# A nanobody against a Caldisericota nucleotidyltransferase domain

How does a nanobody grip a mostly helical surface where aromatic rings lie among lysines and small polar side chains? Covering nonpolar groups releases water, but every polar group buried along the way needs a new partner. The target that poses this problem is a polymerase beta nucleotidyltransferase domain-containing protein from Caldisericota.

Target sequence: MEEIKKITKILLKKRFITFAILFGSFATHKAKETSDIDLGIFLKKNLTILDLGELVSELETITKRQIDIVTLNKLYEENPSFAYSIITTGKVLFTKDKNALSEYKTKVFLYYFDFKPTLRLINEAFIKRISEGRIGDRNYTG

Starting nanobody: QVQLQESGGGLVQPGGSLRLSCAASGTTSSSIGMGWYRQAPGKERELVASIIFGVFTKYAESVEGRFTISRDNVKNTLYLQMNSLKPEDTAMYYCRDILEDSWGQGTQVTVSS

Structures and outcomes alike are computed, and none has been confirmed by experiment. Numbering is sequential along each chain and follows no antibody scheme. Every mutation is in the binder, and each mutant is made from, and compared with, the running best.

## I52V and E100Y

Is a mutant carrying I52V in CDR2 and E100Y in CDR3 expected to keep, gain or lose binding?

Result: Likely to gain binding. Val52, one carbon smaller than isoleucine, still lies against target Phe109 and Phe113. Glu100 had no lasting contact, and Tyr100 only grazes target Ser102. Nearby, binder Leu99 trades target Phe109 for Ser102 and Thr106, while binder Asp101 forms a salt bridge with target Lys105. CDR3 may be better seated, but neither mutation can be credited alone. Both enter the running best.

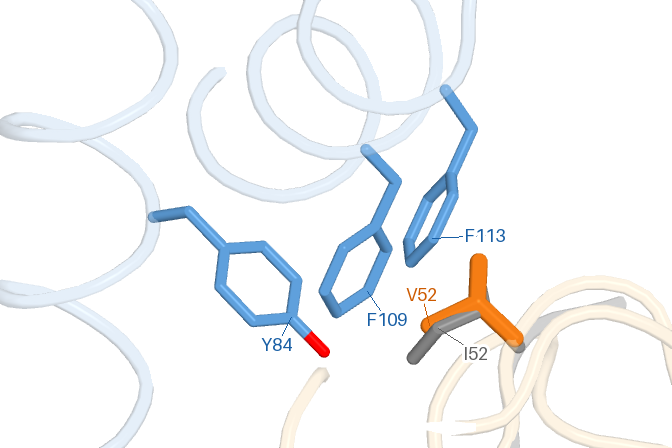
I52V beside target Tyr84, Phe109 and Phe113, with the old side chain gray, the new one orange and target residues blue. Here and below, any dashes link polar atoms that lie close in one sampled model; only those that persist from model to model count as bonds in the text.

## F56Y

Is F56Y, in CDR2, predicted to be deleterious to binding?

Result: No, it is neutral. Phe56 rests on target Phe113, and Tyr56 reaches Phe115 as well. The binder repositions, gaining contacts such as that of its Lys58 with target Tyr112, but losing the hydrogen bond from its Glu44 to target His29 and the contact of its Leu99 with target Thr106. These exchanges may cancel. Phe56 stays.

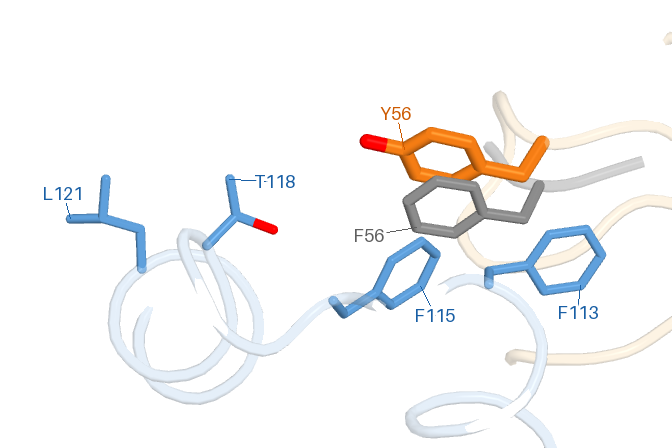
F56Y with target Phe113, Phe115, Thr118 and Leu121.

## F56P

What is the predicted verdict on F56P: tighter, looser or the same binding?

Result: Much looser. The ring that met target Phe113 is gone, and the mutant cannot be placed on the target reliably, so there are no new contacts to read. Proline restricts the backbone and removes an amide hydrogen, which plausibly distorts CDR2. The mutation is dropped.

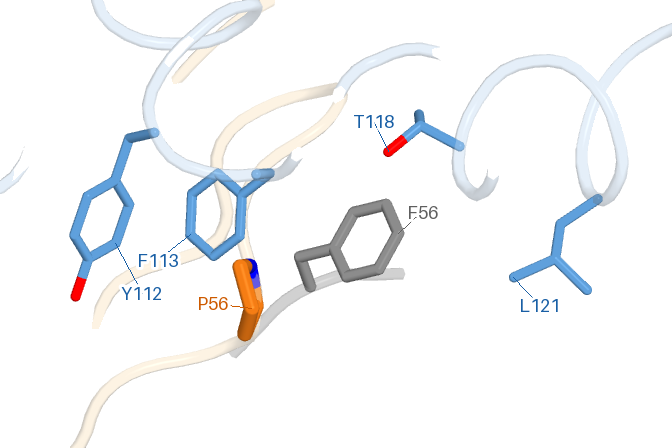
F56P laid onto the earlier design's pose, near target Tyr112, Phe113, Thr118 and Leu121.

## R96K

Is predicted binding enhanced by R96K, at the base of CDR3?

Result: No, essentially unaltered. Arg96 donates a hydrogen bond to the backbone of target Thr88, but also brings its positive charge close to target Lys105. The shorter Lys96 makes no persistent contact. Losing a bond and easing a repulsion may offset each other. Arg96 is retained.

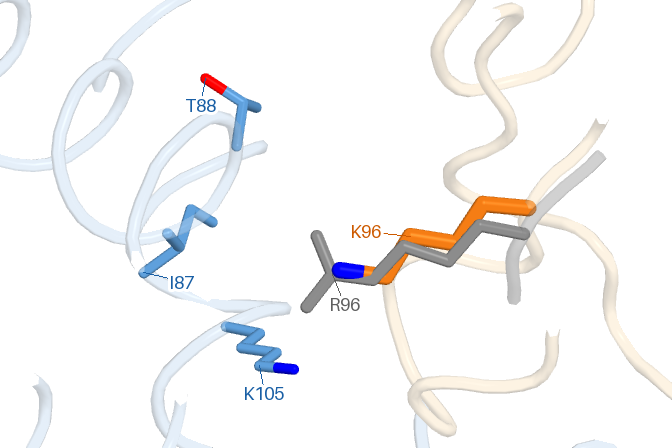
R96K with target Ile87, Thr88 and Lys105.

## V52L

Does the CDR2 mutant V52L show higher predicted affinity than the running best?

Result: No, diminished. Leu52 meets the same target rings as valine, Phe109 and Phe113, while binder Leu99 loses target Thr106. The contacts explain little. One inference is that a longer side chain without valine's branch next to the backbone fits less well against these rings. Val52 stays.

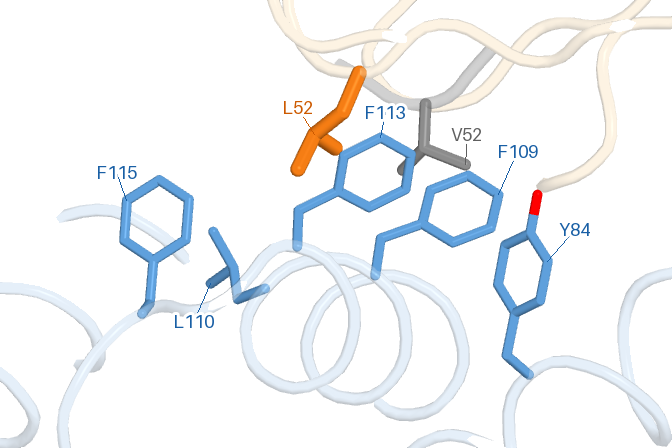
V52L among target Tyr84, Phe109, Leu110, Phe113 and Phe115.

## I32Y

Should we expect I32Y, in CDR1, to keep, gain or lose binding?

Result: Likely to lose binding. Ile32 sits against target Thr106 and Phe109, whereas Tyr32 only brushes Thr106. The binder moves: its Lys58 picks up target Tyr112 and Phe113, but its Leu99 leaves target Thr106 and its Glu44 loses the bond to target His29. The bulky ring probably cannot be accommodated without disturbing the rest of the interface. It is not kept.

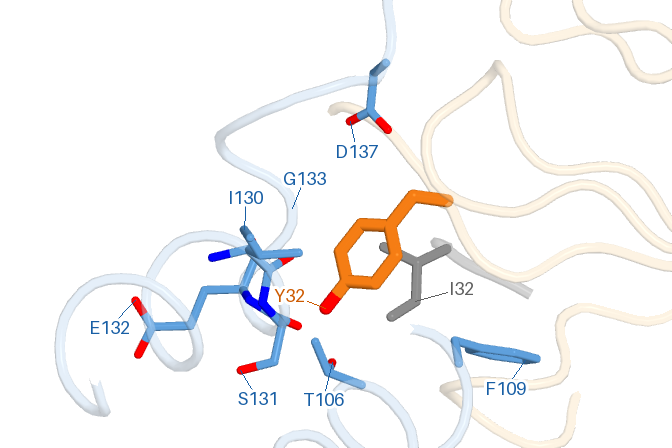
I32Y with target Thr106, Phe109 and nearby residues including Ile130 and Ser131.

## L99I

Is L99I, in CDR3, deleterious to modelled binding?

Result: No, it is advantageous. Leu99 touches target Ser102, Lys105 and Thr106. Ile99 keeps the first two and exchanges Thr106 for Phe109, while the binder settles differently and its Ile32 lets go of that same ring. Since leucine and isoleucine are isomers, shape is the likely cause: the earlier branch may nestle better between the lysine's carbon chain and the phenyl ring. Ile99 joins the running best.

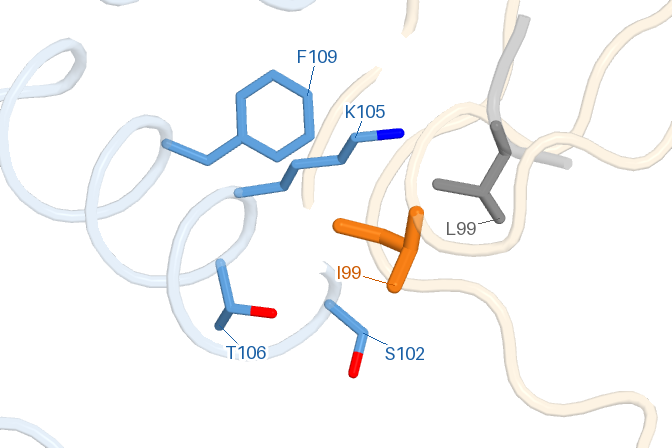
L99I with target Ser102, Lys105, Thr106 and Phe109.

## I99Y

Does I99Y make predicted binding tighter, looser or the same?

Result: Much looser. Of isoleucine's target partners, Ser102, Lys105 and Phe109, tyrosine lies against only Ser102. The binder changes position, and although its Ile32 regains target Phe109, this does not make up the loss. A long, flat ring seems unable to occupy the space that suits a compact aliphatic group. Ile99 stays.

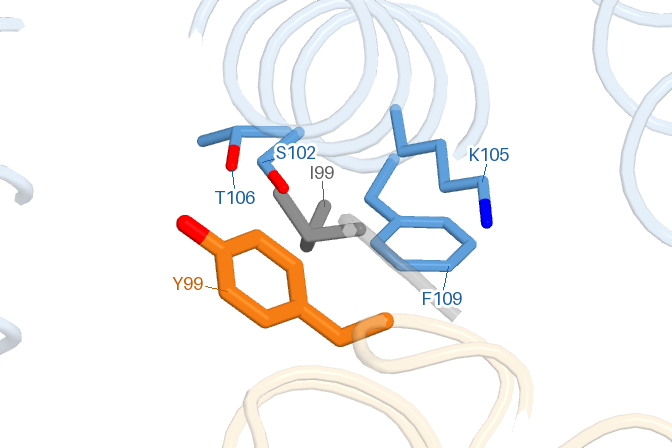
I99Y with target Ser102, Lys105, Thr106 and Phe109.

## S50I

Is binding expected to be enhanced by S50I, in CDR2?

Result: Yes, enhanced. Ser50 forms a hydrogen bond with target Tyr84. Ile50 gives this up and presses against target Phe109, while binder Phe53 loses touch with target Phe115. A hydrogen bond that water can also supply may be worth less here than nonpolar cover for an aromatic ring. Ile50 is carried forward.

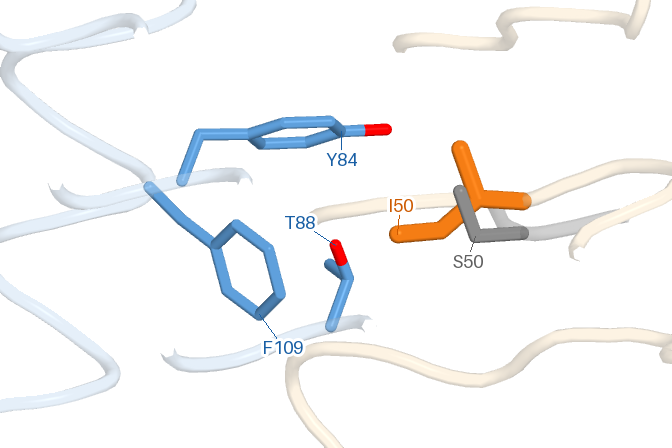
S50I with target Tyr84, Thr88 and Phe109.

## D101Q

Does the CDR3 mutant D101Q exceed the running best in predicted affinity?

Result: No, it is greatly diminished. Asp101 makes only glancing contact with target Val92 and Lys105, yet with glutamine no dependable binding arrangement emerges. Such light contacts do not explain so large a loss. The negative charge may matter near Lys105, with which it formed a salt bridge earlier, or aspartate may help shape the loop. Asp101 is retained.

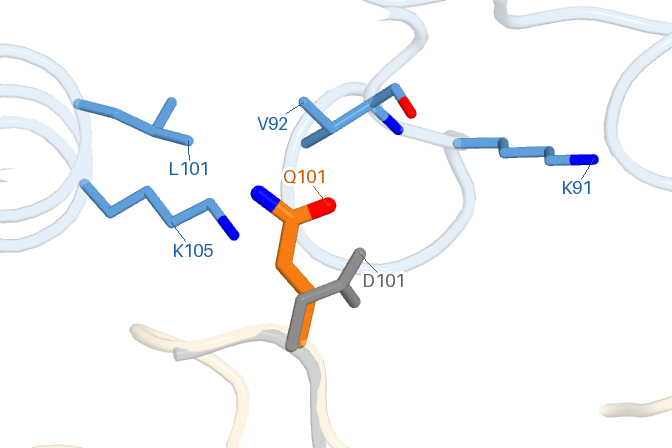
D101Q laid onto the earlier design's pose, near target Lys91, Val92, Leu101 and Lys105.

## V52M

Is V52M, in CDR2, likely to keep, gain or lose binding?

Result: Likely to lose binding. Met52 keeps valine's contacts with target Phe109 and Phe113 and adds Tyr84, and binder Phe53 recovers target Phe115. Touching more of the target evidently need not help. Taken with V52L, this suggests a preference for a short side chain branched near the backbone, and methionine's flexibility may add a cost. Val52 stays.

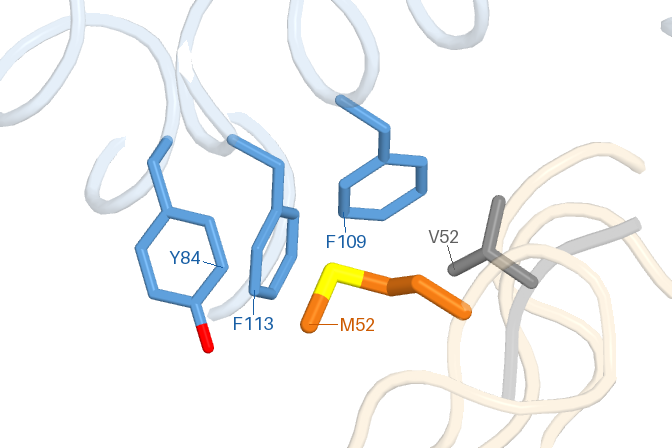
V52M with target Tyr84, Phe109 and Phe113.

## I98Q

Is I98Q, in CDR3, expected to be deleterious?

Result: Yes, severely. Like isoleucine, Gln98 makes a backbone hydrogen bond to target Lys105 and lies against target Phe109, although the binder as a whole is displaced. The unchanged partners do not account for the loss. A reasonable inference is that a polar amide is costly to bury beside the phenyl ring, where isoleucine pays no such price. Ile98 stays.

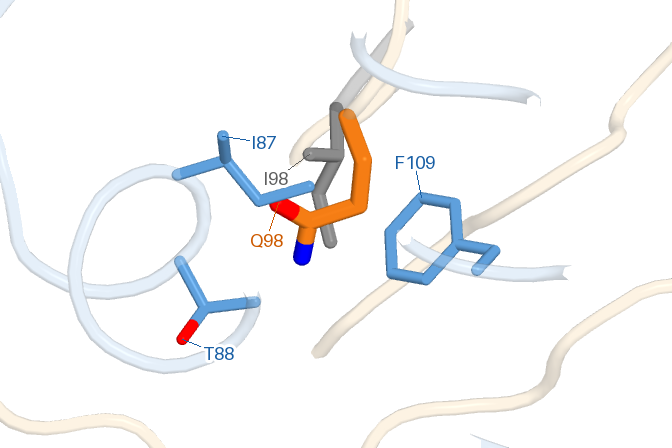
I98Q with target Ile87, Thr88 and Phe109, the old binder laid onto the new pose.

## S31G

What is the computed verdict on S31G, in CDR1: tighter, looser or the same?

Result: The same. Neither serine nor glycine holds a contact with the target. Removing the side chain allows more backbone freedom, but apparently changes little that the interface depends on. Ser31 remains.

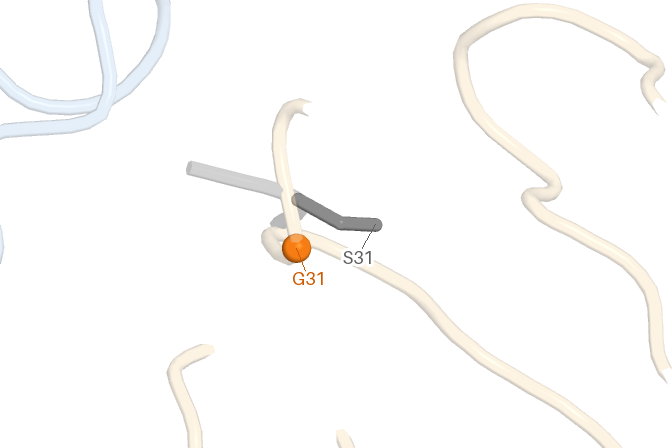
S31G, the old binder laid onto the new pose, with no target residue close enough to draw.

## I32D

Is modelled binding enhanced by I32D, in CDR1?

Result: No, essentially unaltered. Ile32 now contacts only target Thr106, and Asp32 gives that up for a faint touch on target Phe109. Tolerance of a charge suggests an edge position with access to water. It also hints that the earlier trouble with tyrosine came from bulk more than from lost contact, although the background differs. Ile32 is retained.

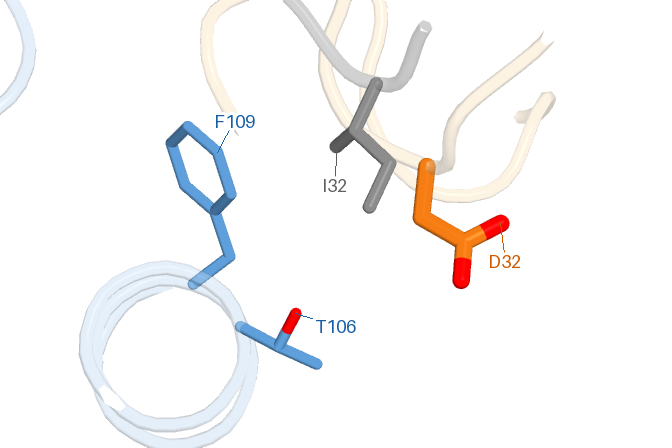
I32D with target Thr106 and Phe109.

## I50V and F56R

Does a mutant with both I50V and F56R, in CDR2, show higher predicted affinity than the running best?

Result: No, comparable. Where Ile50 leans on target Phe109, the shorter Val50 only skims it and Tyr84. Arg56 keeps phenylalanine's contacts with target Phe113 and Phe115, and adds a hydrogen bond to the Phe113 backbone. Binder Phe53 exchanges target Phe109 for Phe115, and binder Lys58 gains target Phe113. A loss at one position could mask a gain at the other, or both could be neutral. Neither mutation is kept.

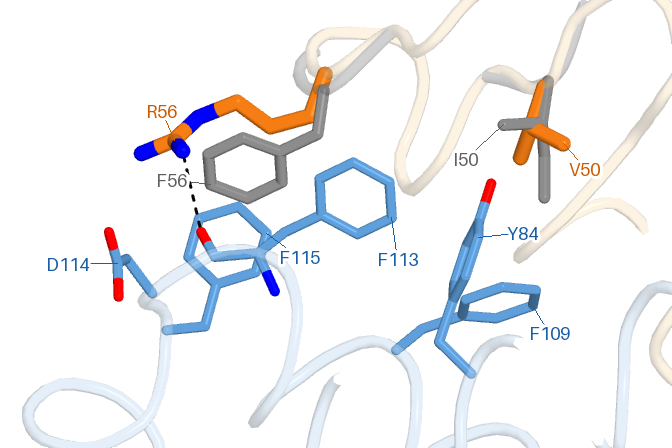
F56R and I50V with target Tyr84, Phe109, Phe113, Asp114 and Phe115, the old binder laid onto the new pose.

## F56I

Is F56I expected to keep, gain or lose binding?

Result: Likely to keep it. Ile56 meets target Phe113 and Phe115 just as phenylalanine does, while binder Phe53 gains target Phe115 and binder Lys58 gains target Phe113. An aromatic ring therefore seems unnecessary here, which supports a backbone explanation for the proline result. Phe56 stays.

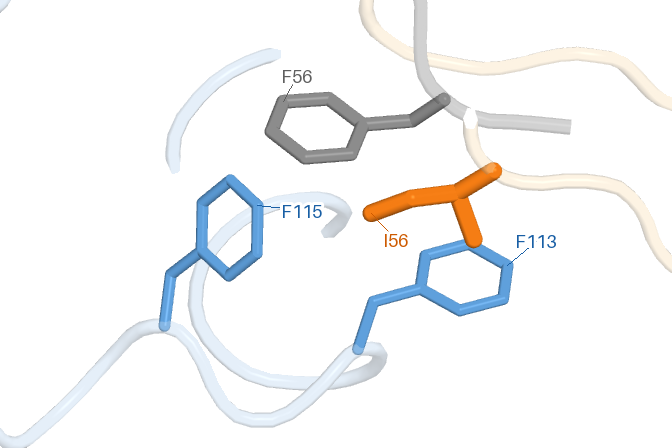
F56I with target Phe113 and Phe115.

## I99Y with Ile50 present

Is I99Y predicted to be deleterious now that the running best carries Ile50?

Result: Yes, strongly. Tyr99 again keeps target Ser102 but loses isoleucine's snug contact with Lys105 and Phe109. In a rearranged complex it makes a backbone hydrogen bond to target Lys105, touches target Ser131 and bonds to that residue's backbone. These polar links apparently cannot replace the nonpolar fit. Ile99 stays.

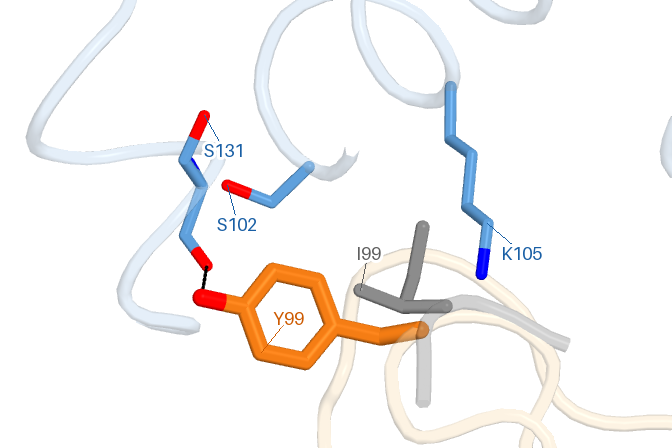
I99Y with target Ser102, Lys105 and Ser131, the old binder laid onto the new pose.

## The final design

The best design overall carries S50I, I52V, L99I and E100Y. Its predicted binding is far better than that of the starting nanobody, and its interface is modelled with confidence.

Final sequence: QVQLQESGGGLVQPGGSLRLSCAASGTTSSSIGMGWYRQAPGKERELVAIIVFGVFTKYAESVEGRFTISRDNVKNTLYLQMNSLKPEDTAMYYCRDIIYDSWGQGTQVTVSS

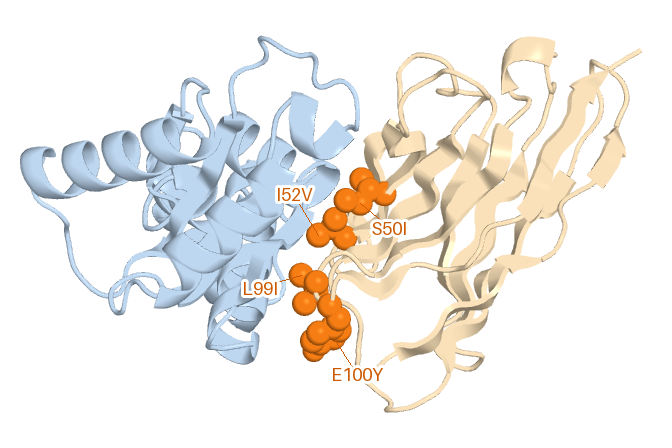
The whole final complex, with the target pale blue, the binder pale orange and side chains that differ from the start as orange spheres.

## What this target wants from a binder

The predictions favor close nonpolar cover of target Phe109, supplied by binder Ile50, Val52, Phe53, Ile98 and Ile99. They prefer isoleucine to serine at position 50, valine to leucine or methionine at 52, isoleucine to glutamine at 98, and isoleucine to leucine or tyrosine at 99. The common feature is an aliphatic side chain branched next to the backbone.

Around this core, binder Phe56 covers target Phe113 and Phe115, though tyrosine or isoleucine is predicted to serve equally well. Binder Tyr37 and Arg96 hydrogen-bond to the target backbone at Thr88, the backbone of binder Ile98 bonds to target Lys105, and binder Glu44 pairs with target Lys30. Of these polar links, only that of Arg96 is tested by removal, and it appears dispensable. The predictions also favor keeping binder Asp101 near target Lys105, despite its light contact.

The binder mutations they disfavor are proline at 56, tyrosine at 32 or 99, leucine or methionine at 52, and glutamine at 98 or 101. On this surface, a compact fit against the aromatic rings is predicted to matter more than reaching additional residues.